# Mutating a minibinder against a Ketobacter heme oxygenase

A lone histidine stood out at this site, among helices bearing leucines, glycines and several arginines and lysines. The target was a heme oxygenase from an unclassified Ketobacter, possibly a single domain of the protein. All structures and binding effects described here were inferred by computation, not observed.

Target sequence: MSQFRQLLKQSIAGPHKRLEDLAVMKVYSNGNASLDQYLAVTEGLYEFWINHQPRTDRLPNRFHQFYSRYLSALEQDVGERRTAHAKTPVNEIAFFYVLLGSGLGARVIRQRYQDNTLPQKNIDHLAQNSAPLWKTFIAEQLNTVPESEHGAITGEAHHLFTTLYNNIVTI

Starting binder, 66 residues: KKKKLTKEERKEVIKKLEELMKSGDEDGALDLLYDFINEGVDDDSIDEVLDAASNEFYYFIFFFFF

Folding the sequences together gives this model.
């Protein structure tokens, strides 16, 4: 258990650090983003997530329902439905590690914007709904992954997070 | 249904998180936070604990992922 979880954490640590160090992400996460900066990050997240999809493989349907509702929340916050220019398939474990791993950060960010009228349905969704799924994911779902797949999955998680960084860095 | 924590109870959770982080047990700290959230504690208590933790610990533990 802990070895695969550690490989996942280590695989995204580099791109996670690069994302955290972006000036726009610092002000976004600290509650200090201007309206334009806040909306630009929200739009960047929407653009990133609509262009990736999890391969339907082994996770219960409630994970995919969580993702579908997250996209809907992003759409509502952006104020328009956008057409994906790609639907890049991602290993289901790598995909949900990156998506669900943001739940604690989302709660912190939500608290820092609690007195604002900014569109934050996507943040609320992550903050309210990720914790039970993350618990199940870490405790049960990671144990089902054969060791022979660990290298490829950690590579996909790294690539997915690097793509997220590349989407945000152009803001 | 949601349980309110006293100030003393919130301080105890923060202290446990500090001990785990000082010992290098980042996964244990994350698990404690997720267990805390899943126990049905009120949002104000969760938010206070997370804010204190985000100000005292490595910021990457609370930025979007882990």
């Amino acid at each position: 258990m802990s070895q695969f979880r550690q490989l996942l954490k280590q695989s995204i640590a580099g791109p996670h650090k690069r994302l955290e160090d972006l000036a726009v992400m610092k002000v976004y996460s600290n509650g200090n983003a201007s309206l334009d900066q806040y909306l630009a990050v929200t739009e960047g997240l929407y653009e990133f997530w609509i262009n990736h999809q999890p391969r339907t493989d082994r996770l219960p349907n409630r994970f995919h329902q969580f993702y579908s509702r997250y996209l809907s929340a992003l759409e509502q916050d952006v104020g328009e439905r956008r057409t994906a220019h790609a639907k890049t398939p991602v290993n289901e474990i790598a995909f949900f590690y990156v998506l669900l791993g943001s739940g604690l950060g989302a709660r912190v960010i939500r608290q820092r914007y609690q007195d604002n009228t900014l569109p934050q349905k996507n943040i609320d969704h992550l903050a309210q709904n990720s914790a039970p799924l993350w618990k199940t994911f870490i405790a049960e779902q990671l144990n089902t992954v054969p060791e022979s797949e660990h290298g490829a999955i950690t590579g996909e998680a790294h690539h997915l997070f690097t793509t997220l960084y590349n989407n945000i860095v152009t803001i | 249904k949601k349980k309110k924590l006293t100030k003393e109870e919130r301080k105890e959770v923060i202290k446990k998180l500090e001990e785990l982080m000082k010992s290098g047990d980042e996964d244990g700290a994350l698990d404690l936070l997720y267990d805390f959230i899943n126990e049905g504690v009120d949002d104000d208590s969760i938010d206070e604990v997370l804010d204190a933790a985000s100000n005292e610990f490595y910021y990457f533990i609370f930025f979007f992922f882990f």

The binder met the target with its second and third helices and a terminal loop. Every mutation was made in the binder, and each variant was built from and compared with the incumbent, the best design up to that point.

## Aspartate in place of Glu26 and Phe62, valine in place of Ile46

Glu26 formed a salt bridge with target Lys9, Ile46 lay against target Arg107, and loop residue Phe62 grazed target Leu104 and Gly105. The mutations were predicted to be tolerated, and the incumbent stayed. Both shortened helix residues kept their partners. Asp62 gained a backbone hydrogen bond to target His16, perhaps offset by repulsion from target Glu20.

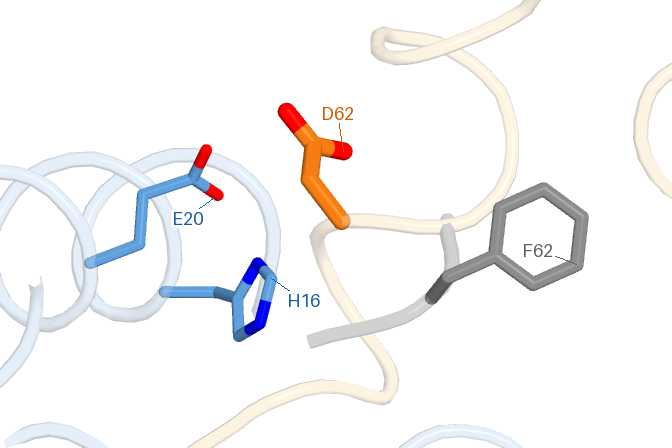
Aspartate in place of Phe62 near target His16 and Glu20, with the old binder overlaid on the new pose (old side chain gray, new orange, target blue). Only one of the repeated predictions is pictured each time, with dashes for its possible hydrogen bonds; some don't hold up in repeat predictions, and the text doesn't count them.

## Histidine in place of Ile37, leucine in place of Asp51, isoleucine in place of Phe64

Ile37 touched target Ala131, Asp51 paired with target Arg112, and Phe64 rested on target Ser102, bonding backbone to backbone. The predicted effect was strongly negative. No reliable pose emerged, so the cause remained unclear.

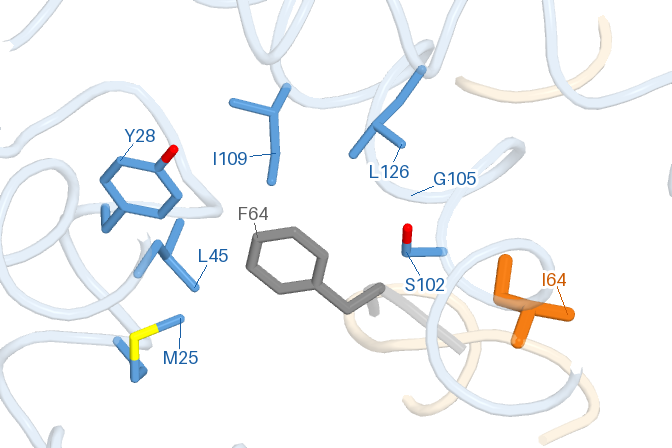
Isoleucine in place of Phe64, overlaid on the earlier pose near target Met25, Tyr28 and Ser102.

## Glutamate in place of Asp35, arginine in place of Tyr59

Asp35, in the second helix, paired with target Lys135, while Tyr59 only brushed target Glu20. The predicted effect was neutral, and neither mutation was kept. Glu35 lost the salt bridge and Arg59 formed none, suggesting that both positions were peripheral.

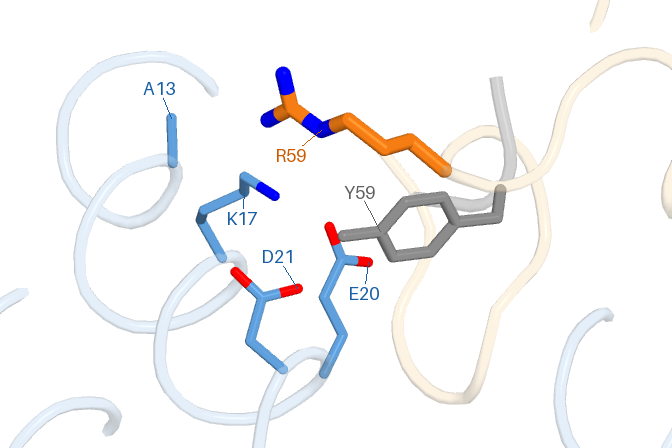
Arginine in place of Tyr59 near target Lys17, Glu20 and Asp21.

## Glutamine in place of Asn38, methionine in place of Phe66

Asn38 hydrogen-bonded to the backbone of target Ala131, and the terminal Phe66 contacted target Lys9, Ile12 and His16. This pair was predicted to be damaging. A longer amide might have missed the backbone, but the pose was too uncertain to tell.

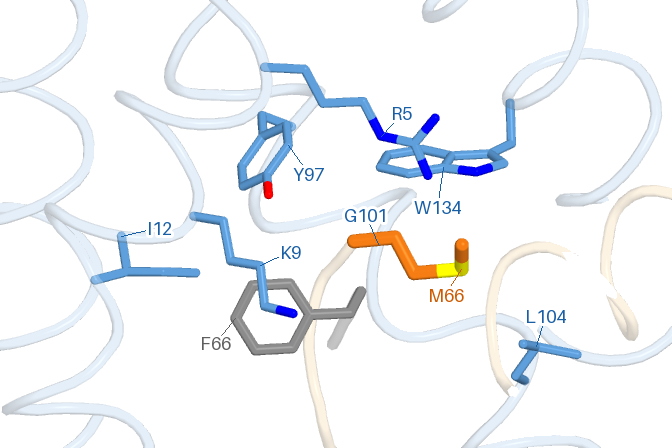
Methionine in place of Phe66 near target Lys9, Ile12 and Tyr97.

## Glutamate in place of Asp27, leucine in place of Tyr34, tyrosine in place of Phe66

Asp27 bridged target Arg5 and Lys9, Tyr34 lay across target Leu104, Ala131 and Trp134, and Phe66 sat by target His16. A large negative effect was predicted, with no dependable pose. Losing the broad ring at position 34 was one possible cause.

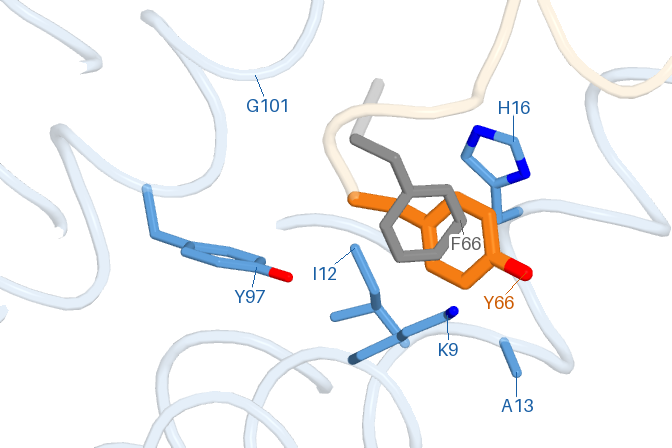
Tyrosine in place of Phe66 near target Lys9, Ile12 and His16.

## Aspartate in place of Tyr59 and Phe65, proline in place of Phe66

Tyr59 made little contact. Phe65 touched target Ser102 and shared a backbone hydrogen bond with target Gly101, while Phe66 reached target Lys9, Ile12 and His16. The variant was predicted to be tolerated, leaving the incumbent in place. Asp65 kept the backbone bond, Pro66 met target Ile12, and Asp59 approached the like charge of target Glu20. These three rings appeared dispensable.

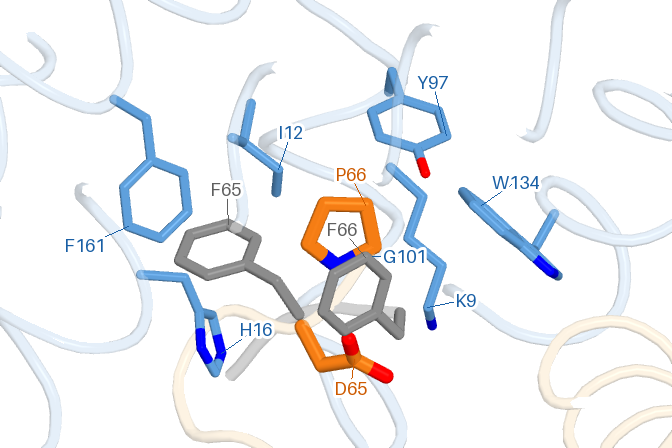
Aspartate in place of Phe65 and proline in place of Phe66 near target Ile12, His16 and Gly101.

## Arginine in place of Asp51, asparagine in place of Phe65

Asp51 linked the third helix to target Arg112, and Phe65 contacted target Gly101 and Ser102. The predicted effect was strongly positive, and this variant became the incumbent.

Arg51 lay against target Gln111, and Asn65 retained the backbone bond. The pose shifted, bringing binder Leu50 and Ile61 onto target Val108 while binder Glu26 and Asp27 lost a salt bridge each. Binder Phe63 and Phe64 now sat among many hydrophobic side chains. That burial probably explained the gain, though neither mutation could be credited alone.

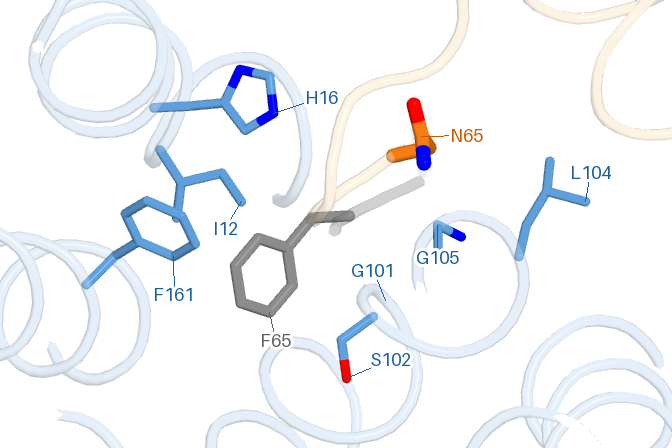
Asparagine in place of Phe65 near target His16, Gly101 and Ser102.

## Glutamate in place of Phe63, tyrosine in place of Phe66

Phe63 occupied a pocket that included target Met25, Leu45, Ile109, Ile123 and Leu126. Phe66 touched target Ile12, Tyr97 and Phe161, among others. The mutations were predicted to be severely damaging. In a shifted pose, both new residues made backbone hydrogen bonds to target His16 but lost their packing, and Glu63 neared target Glu20. A carboxylate was presumably ill suited to so oily a pocket.

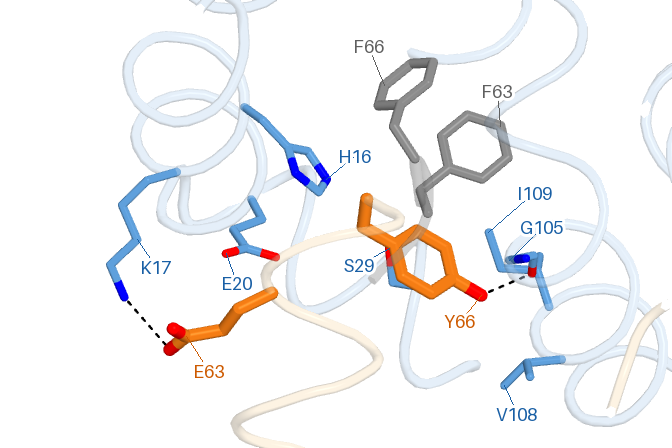
Glutamate in place of Phe63 and tyrosine in place of Phe66 near target His16 and Glu20, with the old binder overlaid on the new pose.

## Threonine in place of Asp47, histidine in place of Arg51

Asp47 formed a salt bridge with target Arg107, and both old residues contacted target Gln111. The predicted effect was sharply negative. Thr47 merely touched Gln111, His51 found no stable partner, and the binder shifted. Losing the charge pair may have loosened the third helix.

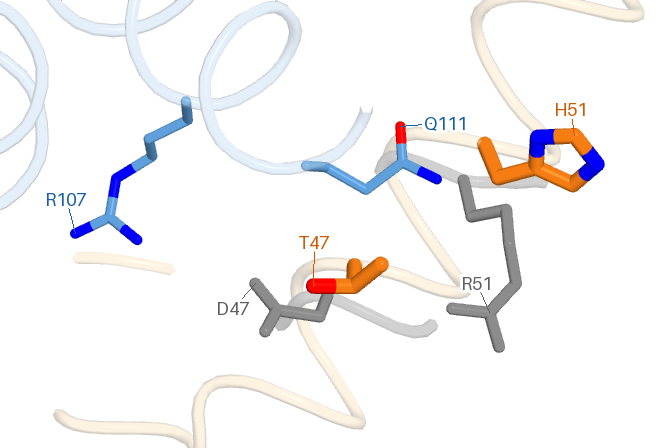
Threonine in place of Asp47 and histidine in place of Arg51 near target Arg107 and Gln111.

## Tyrosine in place of Asp35 and Ser54, glutamine in place of Leu50

Asp35 had no steady partner, Leu50 leaned on target Arg107 and Val108, and Ser54 hydrogen-bonded to target Arg112. The combination was predicted to be highly damaging and could not be placed reliably. Polarity at position 50 or bulk at 54 might have disturbed the helix's fit.

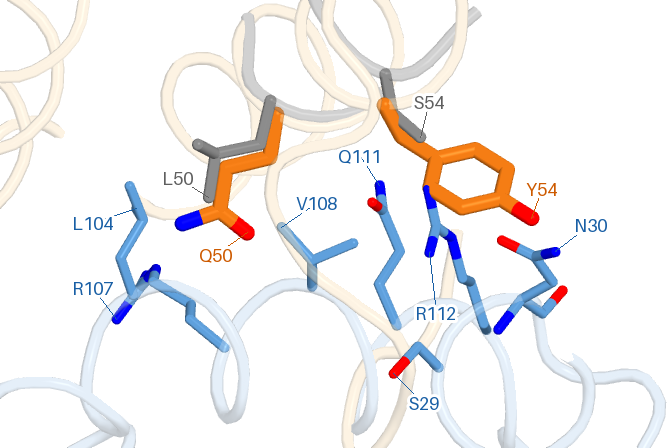
Glutamine in place of Leu50 and tyrosine in place of Ser54, overlaid on the earlier pose near target Arg107, Val108 and Arg112.

## Glutamine in place of Ile37, glycine in place of Asp47

Ile37 rested on target Ala131, and Asp47 engaged target Arg107 and Gln111. The prediction was strongly negative, with no trustworthy pose. Glycine removed a charge and tends to destabilize helices, while glutamine made a nonpolar contact site polar. Either could have contributed.

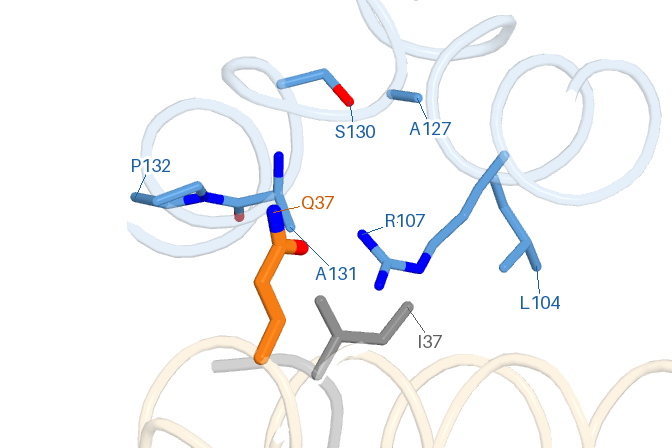
Glutamine in place of Ile37, overlaid on the earlier pose near target Leu104 and Ala131.

## Arginine in place of Tyr34, phenylalanine in place of Asn65

Tyr34 covered target Leu104, Ala131 and Trp134 and hydrogen-bonded to the Leu104 backbone. Asn65 bonded to target Gly101. Together the mutations were predicted to be very damaging. Arg34 kept only Trp134 and approached the like charge of target Arg5. In the shifted pose, Phe65 met target Leu19 and Phe161, previously partners of binder Phe64, so the restored ring may have competed for that space.

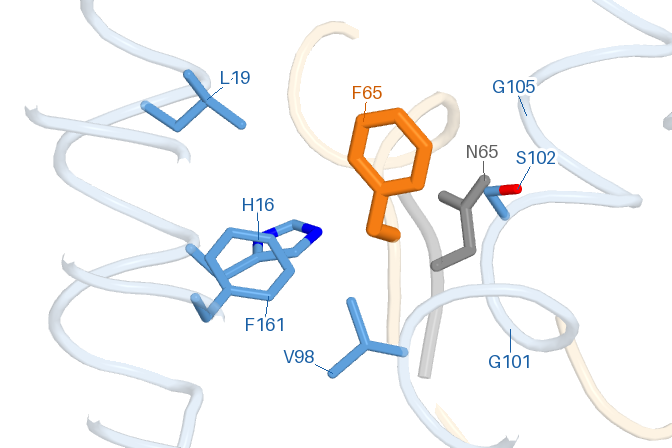
Phenylalanine in place of Asn65 near target His16, Leu19 and Phe161.

## Tryptophan in place of Asp27, tyrosine in place of Ile46

Asp27 touched target Met1 and paired with target Lys9, while Ile46 lay on target Arg107. The predicted effect was heavily negative. No pose was convincing, leaving crowding and the lost charge as conjectures.

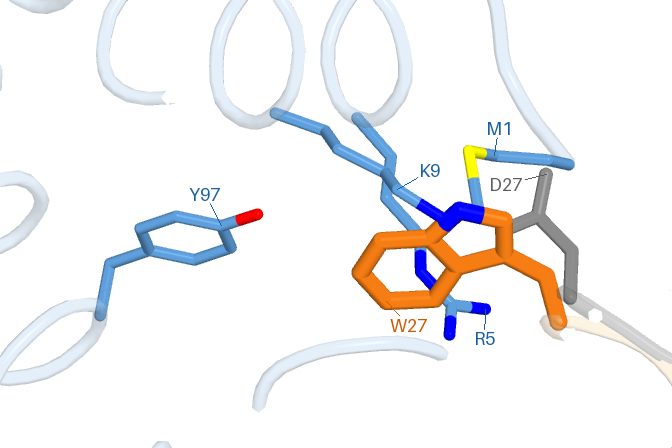
Tryptophan in place of Asp27, overlaid on the earlier pose near target Met1, Arg5 and Lys9.

## Leucine in place of Asp31, methionine in place of Phe66

Asp31, in the second helix, paired with target Arg5, and Phe66 nestled by target Ile12, His16 and Tyr97. This variant was predicted to be severely damaging. It adopted a different pose, with Leu31 on target Lys135 and the Met66 backbone bonded to target Glu20. The salt bridge may have helped orient the binder.

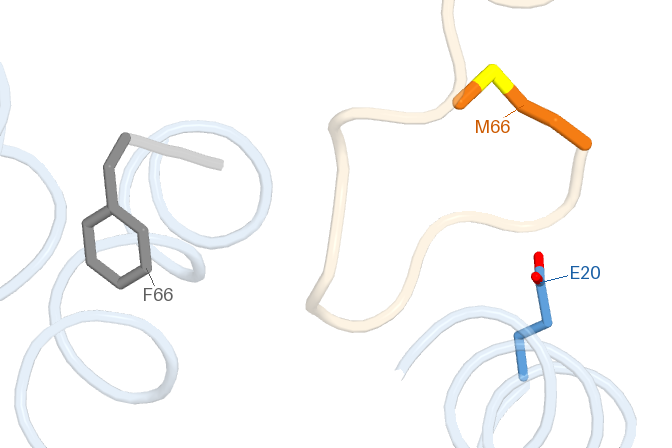
Methionine in place of Phe66 near target Glu20, with the old binder overlaid on the new pose.

## Glutamate in place of Ile46, leucine in place of Asp47 and Phe64

Ile46 and Asp47 both engaged target Arg107. Phe64 was packed against target Leu19, Val98, Ser102, Phe161 and Leu164. A strongly negative effect was predicted. The pose shifted, Leu47 touched only target Gln111, and Leu64 had no lasting contact. Glu46 gained salt bridges to target Arg107 and Arg110, which apparently could not make up for the losses.

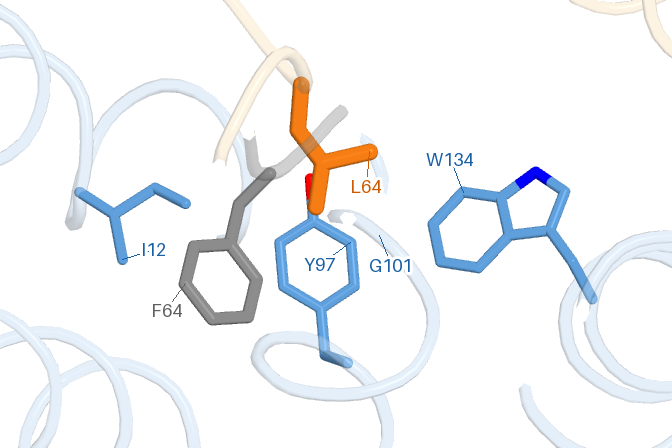
Leucine in place of Phe64 near target Ile12, Tyr97 and Trp134, with the old binder overlaid on the new pose.

## Methionine in place of Arg51, lysine in place of Phe62, proline in place of Phe66

Arg51 touched target Gln111. Phe62 contacted target Leu19, Glu20, Met25 and Ser29, and Phe66 a patch around target His16 and Tyr97. The mutations were predicted to be advantageous, and all three passed into a new incumbent.

Met51 spread across target Val108, Gln111 and Arg112, plausibly because a flexible, uncharged chain suited that partly nonpolar, basic surface. Lys62 lay against target Glu20 without a salt bridge. Pro66 kept His16 and Tyr97 and added a backbone hydrogen bond to target Lys9. The individual contributions remained unresolved.

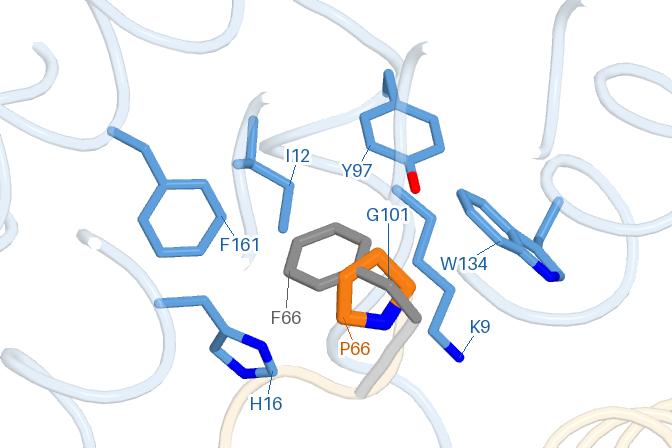
Proline in place of Phe66 near target Lys9, His16 and Tyr97.

## Valine in place of Ile46, alanine in place of Ser54

Ile46 rested on target Arg107, while Ser54 touched target Val108 and hydrogen-bonded to target Arg112. The predicted effect was negative. Both smaller residues kept their packing partners, but Ala54 could not form the hydrogen bond. Because Val46 had appeared in a tolerated variant, the missing hydroxyl seemed the likelier cause, although the background had changed since then.

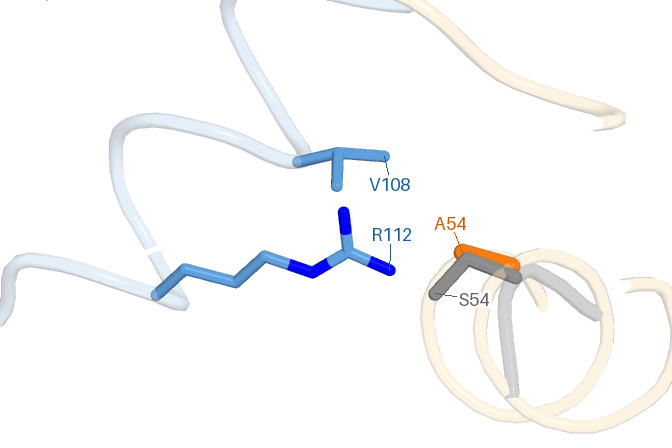
Alanine in place of Ser54 near target Val108 and Arg112.

## The final design and the target's preferences

The best design carried methionine in place of Asp51, lysine in place of Phe62, asparagine in place of Phe65 and proline in place of Phe66. It was predicted to bind far better than the start, with a confidently modelled interface.

Final sequence: KKKKLTKEERKEVIKKLEELMKSGDEDGALDLLYDFINEGVDDDSIDEVLMAASNEFYYFIKFFNP

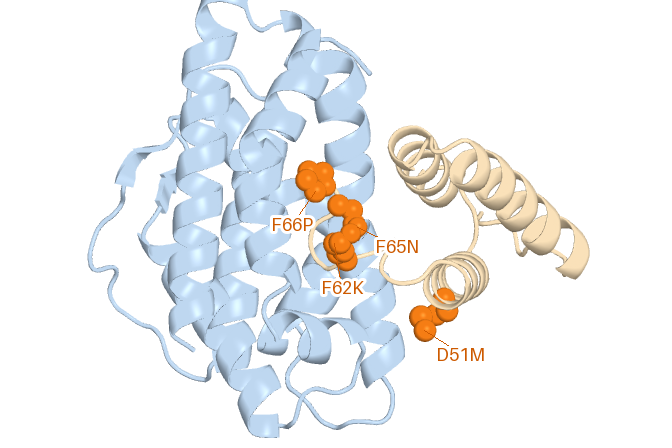
The final complex, with the target pale blue, the binder pale orange and the mutated side chains as orange spheres.

Since mutations always came in groups, each positional preference was an inference. The predictions favored two aromatic anchors in the binder's loop: Phe63 toward target Met25, Leu45 and Ile109, and Phe64 toward target Leu19, Phe161 and Leu164. Beside them, compact Asn65 and Pro66 supplied backbone hydrogen bonds.

On the binder's helices, the predictions favored aromatic Tyr34 and aliphatic Ile37 and Leu50 around target Leu104, with Met51 and a small hydroxyl at 54 by target Val108 and Arg112. Binder aspartates 27 and 31 matched target Lys9 and Arg5, and aspartates 43 and 47 matched target Arg107. The changes to avoid, by these predictions, were replacing either loop anchor or Tyr34, putting polar groups at 37 or 50, and removing the acids at 27, 31 or 47.